The target is a DUF4314 domain-containing protein from a Rhodocyclaceae bacterium.

Target sequence: MTDRAVDTRGHAVAVGDRIRILDITPDPDMDEDELEMVRFMIGSECEVDRIDEGGLVWVSMWWSCGDGTATSCAGLSSGQFERV

Starting nanobody, numbered sequentially along the chain: QVQLAESGGGLVQAGGSLRLSCAASGRSLRLEVMGWFRQAPGKERDFVAGILLKDDETYYADSVKGRFTITRDNYKNTLYLQMDSLKPEDTAVYYCKGTRVSANKTIQVVVWGQGTLVTVSS

Co-folded model of the target and the binder:
Amino acid sequence: MTDRAVDTRGHAVAVGDRIRILDITPDPDMDEDELEMVRFMIGSECEVDRIDEGGLVWVSMWWSCGDGTATSCAGLSSGQFERV
Amino acid sequence: QVQLAESGGGLVQAGGSLRLSCAASGRSLRLEVMGWFRQAPGKERDFVAGILLKDDETYYADSVKGRFTITRDNYKNTLYLQMDSLKPEDTAVYYCKGTRVSANKTIQVVVWGQGTLVTVSS
Repeated sequence: MTDRAVDTRGHAVAVGDRIRILDITPDPDMDEDELEMVRFMIGSECEVDRIDEGGLVWVSMWWSCGDGTATSCAGLSSGQFERV
Repeated sequence: QVQLAESGGGLVQAGGSLRLSCAASGRSLRLEVMGWFRQAPGKERDFVAGILLKDDETYYADSVKGRFTITRDNYKNTLYLQMDSLKPEDTAVYYCKGTRVSANKTIQVVVWGQGTLVTVSS
């Protein structure tokens, strides 16, 4: 498993580092609720949760949903985030 | 976004049964996997049972196999957990979870309910 990746400027990042989301690639099967979620995530600062074997940097955001919770996770490529 | 609400918890004597319900509602119901987790006092949240919504394939933690049955009702968008032969060790807050993964696998959504308390007395 890869334990590091690089941000849009080539700076190294690892699990636990903070990043700002610059972009998220839309998936053709997303519905309007999922697209709205993506719009709220872009521009946010998040902590890197994991880096997968394809080199994607995974981040998440949480919000209340009724009496429960929802967590939305996005896998980001190097051009889609910057280390903060 | 999808919302999950658990119900059916309560107090029951050992050897008894309960059925938990998890109602799914919201603007989108595109969940792909649902399941039940539980958290006993002072412990981490543990997997209990899961179901793939595409084909109804089910999975169980070893500690509940043969005693618990996960099912769902597509018409009501409701997930059930039938709990039989209950033991004091089953005492926990039970949570419903749903997940969705986008086609290119770069977006994942995880939804939890608020939990429902199950207490099994000896």

All structures and binding outcomes here come from computer models of the complex, not from measurement.

## Candidate 1

The binder takes leucine in place of Arg27 in CDR1 and isoleucine in place of Ser102 in CDR3. Arg27 forms a salt bridge with the target's Asp33, and Ser102 hydrogen-bonds to its Asp27. With these swaps, predicted binding suffers badly. The model finds no reliable placement for the binder, possibly because hydrophobic side chains make poor partners for aspartates.

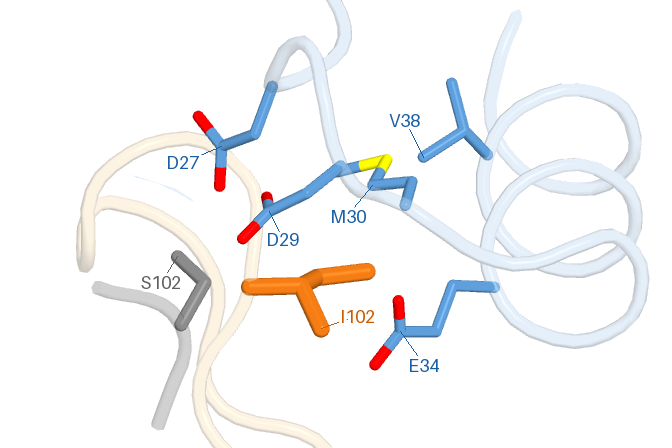
Isoleucine in place of Ser102 near target Asp27 and Asp29, with the old side chain gray, the new one orange and target residues blue. In every panel, a dashed line is a polar contact in that particular model; the discussion ignores those that don't recur across predictions.

## Candidate 2

Leucine now stands in place of both Arg27 and Ser102, the partners of target Asp33 and Asp27. Under this pair, predicted affinity goes down. Again no dependable pose emerges. Lost polar pairing may be responsible, and the starting design remains the running best.

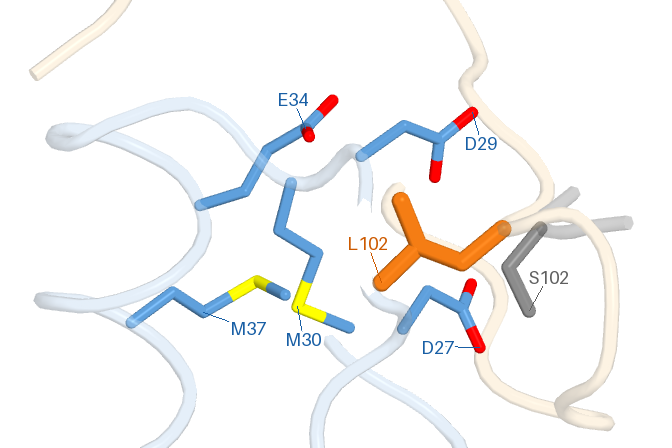
Leucine in place of Ser102, with target Asp27, Asp29 and Met30.

## Candidate 3

CDR3 receives phenylalanine in place of Ile107, which rests against target Met30 and Ala74. All told, this variant is predicted to bind much more strongly. The ring keeps those contacts and reaches target Glu34, Val38 and Ser72, probably filling a largely hydrophobic hollow between helix and strand. The swap is carried forward.

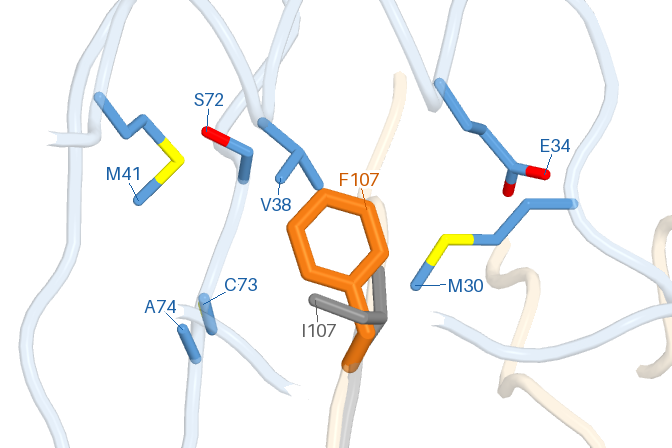
Phenylalanine in place of Ile107, with target Met30, Val38 and Ala74.

## Candidate 4

Aspartate goes in place of Val110, a CDR3 residue whose backbone hydrogen-bonds to that of target Thr71. This variant is about the same as the running best in predicted binding. The bond persists, suggesting that the main chain matters more here than the side chain. Valine stays.

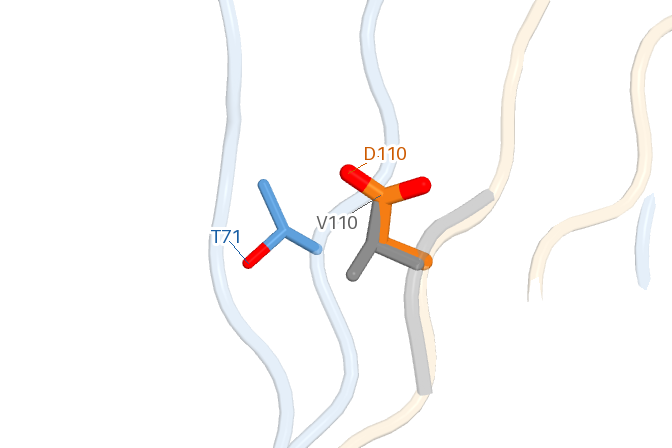
Aspartate in place of Val110, with target Thr71.

## Candidate 5

CDR3 takes alanine in place of Thr106 and proline in place of Gln108. The old residues pair backbone to backbone with target Gly75 and Cys73, respectively. The model suggests that these swaps leave affinity far lower than before, and it gives no trustworthy pose. Proline lacks an amide hydrogen and may disrupt the strand pairing, though alanine could also contribute.

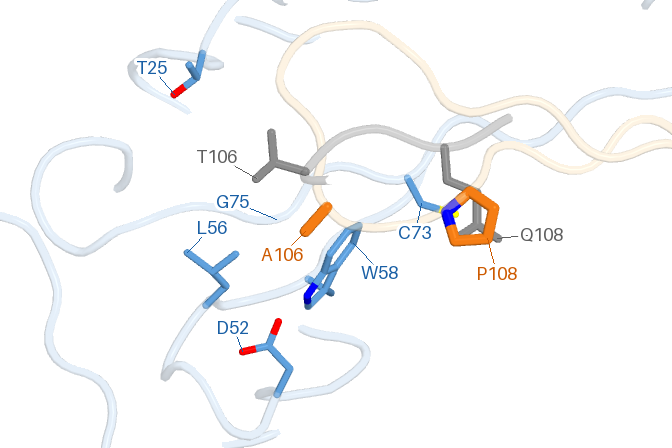
Alanine in place of Thr106 and proline in place of Gln108, laid onto the earlier design's pose near target Cys73 and Gly75.

## Candidate 6

Glutamine goes in place of both Ala103 and Val109 in CDR3. The alanine's backbone bonds to target Asp27 and Asp29, while the valine lies against target Met37. With this pair, modelled binding suffers. Gln103 keeps the backbone bonds, but Gln109 exchanges the methionine contact for a hydrogen bond to target Ser72, plausibly a poor trade.

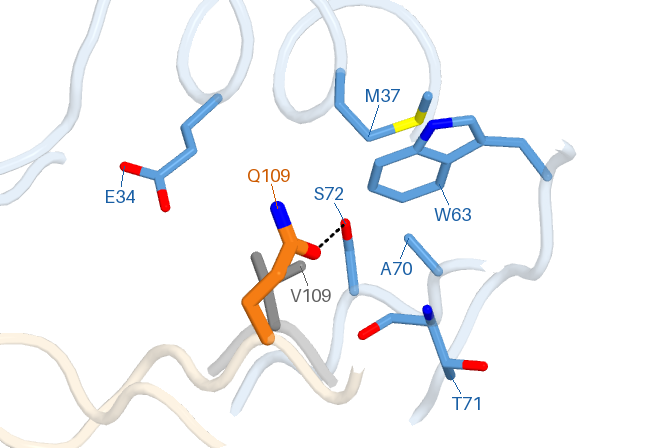
Glutamine in place of Val109, with target Met37 and Ser72.

## Candidate 7

The binder takes glutamine in place of Phe107, whose ring sits among target Met30, Glu34, Val38, Ser72 and Ala74. Under this swap, predicted affinity goes down sharply. Glutamine touches target Ile24 and Met30 and bonds to the backbone of Thr25 and Asp27. These polar bonds apparently cannot replace the ring's broad packing.

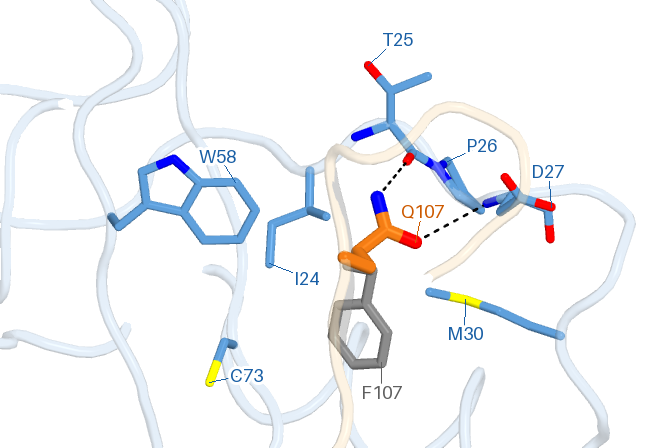
Glutamine in place of Phe107, with target Ile24, Thr25, Asp27 and Met30.

## Candidate 8

CDR3 takes serine in place of Asn104, which bonds to and rests on target Asp27, and isoleucine in place of Phe107, which fills the hollow by target Met30. All told, this variant is expected to bind more weakly. Serine keeps the hydrogen bonds but loses the packing, and isoleucine reaches only target Met30 and Ala74. Given candidate 3, losing the ring is the likelier cause.

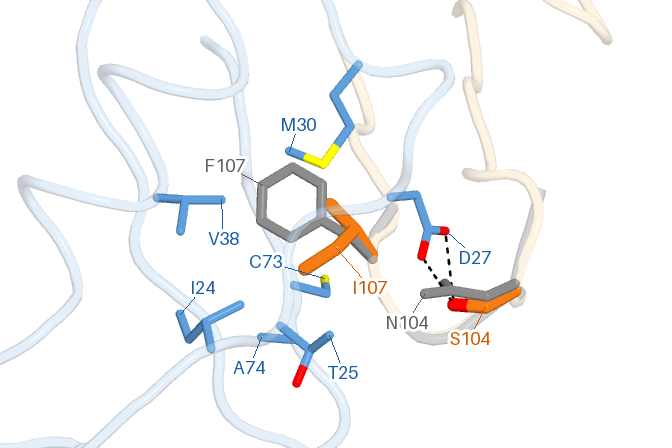
Isoleucine in place of Phe107 and serine in place of Asn104, with target Asp27, Met30 and Ala74.

## Candidate 9

Isoleucine goes in place of Lys105, which grazes target Trp58, and serine in place of Thr106, the backbone partner of target Gly75. This CDR3 variant is a weaker predicted binder than the running best. Both contacts persist, so they do not explain the decline.

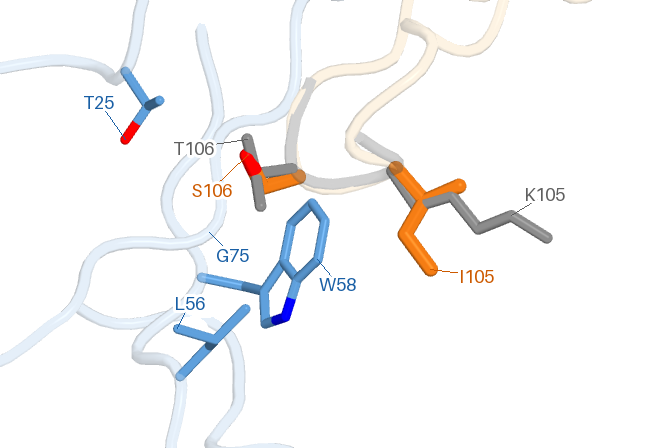
Isoleucine in place of Lys105 and serine in place of Thr106, with target Trp58 and Gly75.

## Candidate 10

CDR3 takes isoleucine in place of Gln108, the backbone partner of target Cys73, and histidine in place of Val111, which brushes target Thr69 and Ala70. The model suggests that these swaps leave affinity higher than before. Ile108 keeps the backbone bond and adds packing against target Trp58, while His111 remains peripheral and binder Arg27 loses its salt bridge. A strand-favoring hydrophobic residue beside tryptophan could explain the gain, although neither swap is tested alone. Both are carried forward.

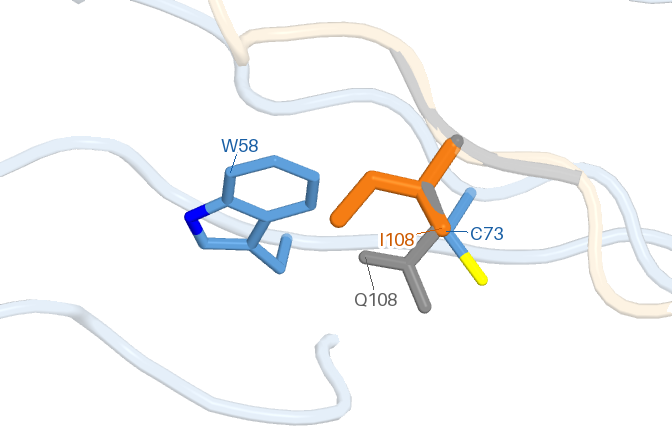
Isoleucine in place of Gln108, with target Trp58 and Cys73.

## Candidate 11

CDR3 takes lysine in place of Arg100 and arginine in place of Lys105. Arg100 forms salt bridges with target Asp29 and Glu34, while Lys105 only skims target Trp58. With these swaps, predicted binding improves. Lys100 pairs instead with target Asp31, and Arg105 stays marginal. In CDR1, Arg27 gains bridges to target Asp33 and Glu36, and Ser28 bonds to target Asp31. The pair may let these loops fit the acidic surface better, and both swaps are kept.

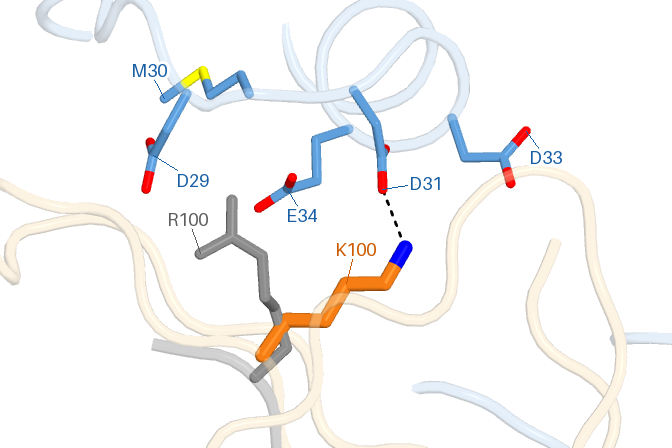
Lysine in place of Arg100, with target Asp29, Asp31 and Glu34.

## Candidate 12

CDR1 takes tyrosine in place of both Arg27 and Arg30. The former bridges to target Glu32, Asp33 and Glu36, and the latter to target Asp29 and Glu34. Under these swaps, computed affinity goes down. Tyr27 scarcely reaches target Asp31, and Tyr30 makes no lasting contact. Neutral rings probably cannot substitute for positive charge here.

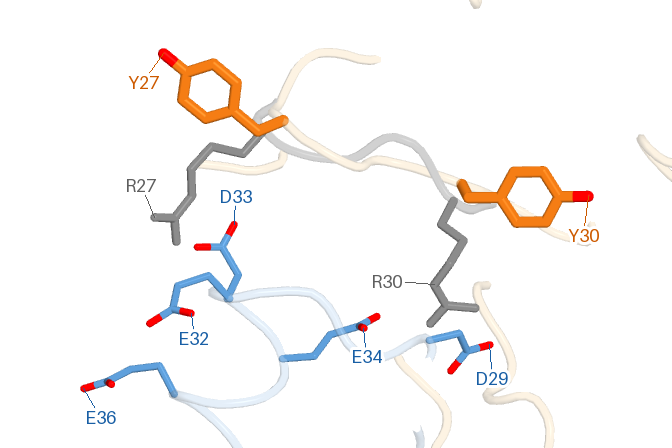
Tyrosine in place of Arg27 and Arg30, with target Asp29, Asp33, Glu34 and Glu36.

## Candidate 13

CDR1 takes glycine in place of Ser28, which hydrogen-bonds to target Asp31, and lysine in place of Arg30, the partner of target Asp29 and Glu34. All told, this variant binds more weakly in the model. Glycine loses steady contact, and lysine keeps only the bridge to Asp29. The thinner polar network suggests that retaining charge is not enough.

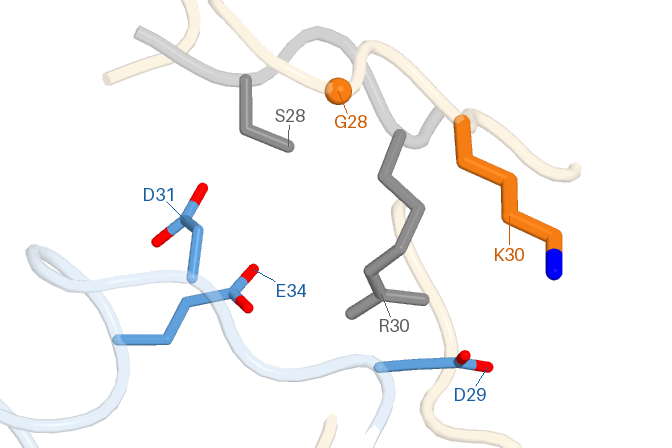
Glycine in place of Ser28 and lysine in place of Arg30, with target Asp29, Asp31 and Glu34.

## Candidate 14

CDR3 takes arginine in place of Ser102, which rests on target Asp27, and leucine in place of Val109, which touches target Met37 and Ser72. This variant is predicted to be a far weaker binder than the running best. Arginine bridges to target Asp29 and leucine additionally reaches target Glu34, yet Arg27, Ser28 and Arg30 in CDR1 lose contacts. Either larger side chain may disturb the neighboring loop's fit.

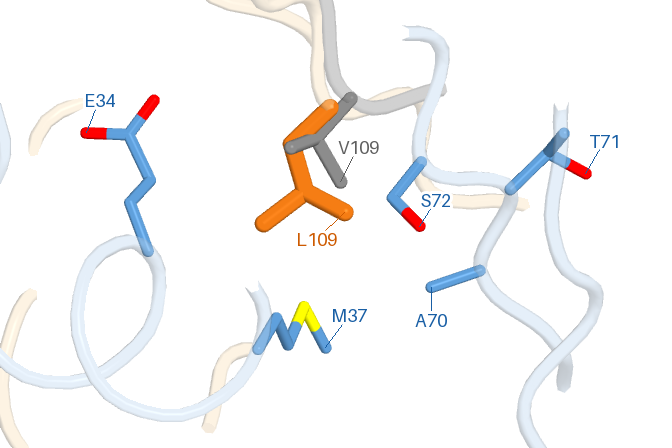
Leucine in place of Val109, with target Glu34, Met37 and Ser72.

## Candidate 15

The binder takes glutamate in place of Ile108, which lies against target Trp58, and isoleucine in place of Val109, beside target Met37 and Ser72. The model suggests that these swaps leave affinity lower than before. Glu108 preserves its position's contacts, while Ile109 trades target Ser72 for Glu34. Added negative charge near an acidic target, or extra bulk at 109, could be responsible.

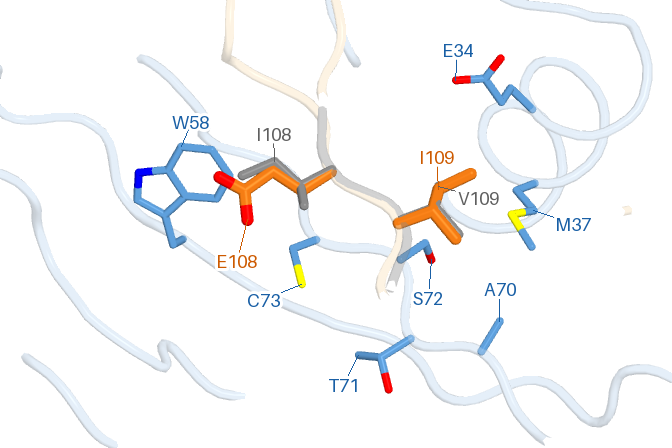
Glutamate in place of Ile108 and isoleucine in place of Val109, with target Met37, Trp58 and Ser72.

## Candidate 16

The binder takes arginine in place of Lys100, the partner of target Asp31, and asparagine in place of Phe107, whose contacts now include target Ile24 and Met41. With this pair, predicted binding suffers greatly. Arg100 resumes its earlier bridges, but asparagine only touches target Met30 and bonds to the backbone of Thr25. As with glutamine, an underfilled hollow is the likely main cost.

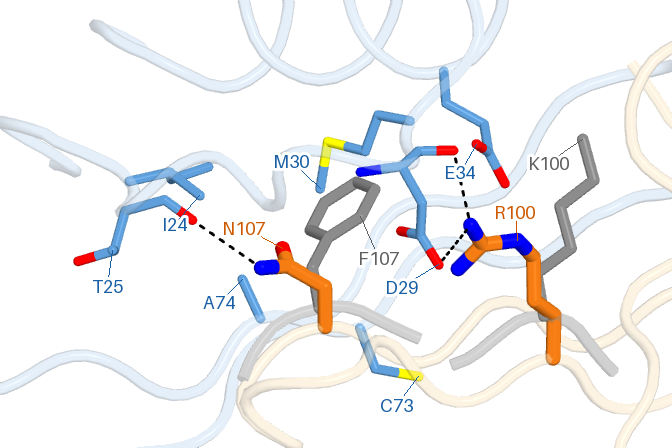
Arginine in place of Lys100 and asparagine in place of Phe107, with target Thr25, Asp29, Met30 and Glu34.

## Candidate 17

Tyrosine goes in place of Arg27, which bridges to the target's acidic helix, and histidine in place of Val109, which touches target Met37 and Ser72. Under these swaps, expected affinity goes down steeply. Tyrosine makes no stable contact, and histidine bonds to Ser72 but leaves Met37. The lost charge pairing and lost packing may both contribute.

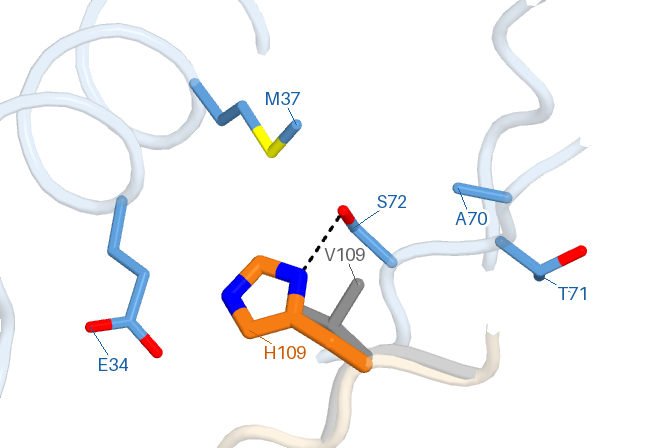
Histidine in place of Val109, with target Met37 and Ser72.

## Candidate 18

CDR1 takes arginine in place of Ser28, which bonds to and rests against target Asp31. All told, this variant is predicted to bind more weakly. Arginine still touches Asp31 but forms neither a hydrogen bond nor a salt bridge, and binder Arg27 loses its bridge to target Glu36. A short, well-placed hydroxyl seems more useful here than extra charge.

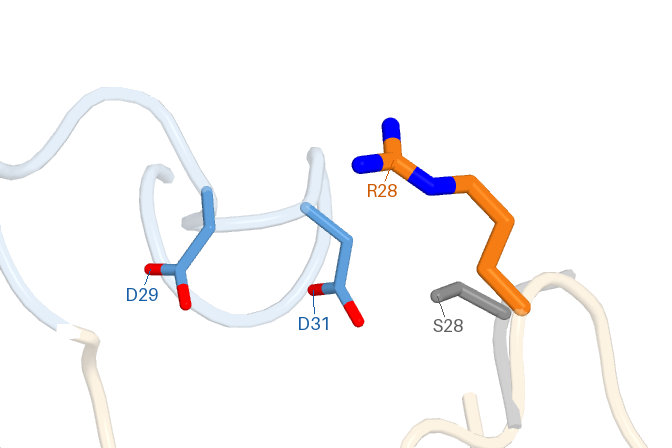
Arginine in place of Ser28, with target Asp29 and Asp31.

## What the predictions favor

The overall best is candidate 11, which carries Lys100, Arg105, Phe107, Ile108 and His111. It has a confidently modelled interface and is predicted to bind far more strongly than the starting design.

Final sequence: QVQLAESGGGLVQAGGSLRLSCAASGRSLRLEVMGWFRQAPGKERDFVAGILLKDDETYYADSVKGRFTITRDNYKNTLYLQMDSLKPEDTAVYYCKGTKVSANRTFIVVHWGQGTLVTVSS

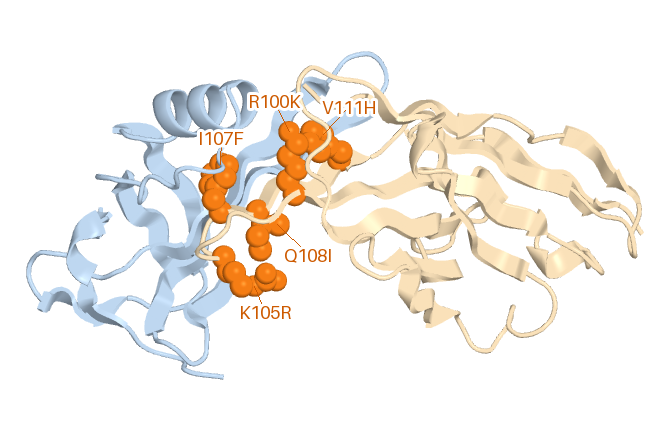
The final complex, with the target pale blue, the binder pale orange and side chains that differ from the start as orange spheres.

The predictions favor a CDR3 that pairs with the target's strand through the backbone at binder positions 106, 108, 110 and 112. The clearest side-chain preference is phenylalanine at 107, filling the hollow around target Met30, Val38 and Ala74. Beside it, the models favor compact valine at 109 against target Met37 and isoleucine at 108 against target Trp58, although that evidence comes from paired swaps. Position 110 tolerates aspartate.

Facing the target's acidic loop and helix, the favored arrangement is Arg27, Arg30 and Lys100 for salt bridges, small serines at 28 and 102, and residues 103 and 104 for hydrogen bonds around target Asp27. The predictions argue against smaller or polar residues at 107, proline in the paired strand, larger residues at 102 or 109, neutral replacements for the CDR1 arginines, and positive charge added without regard to fit.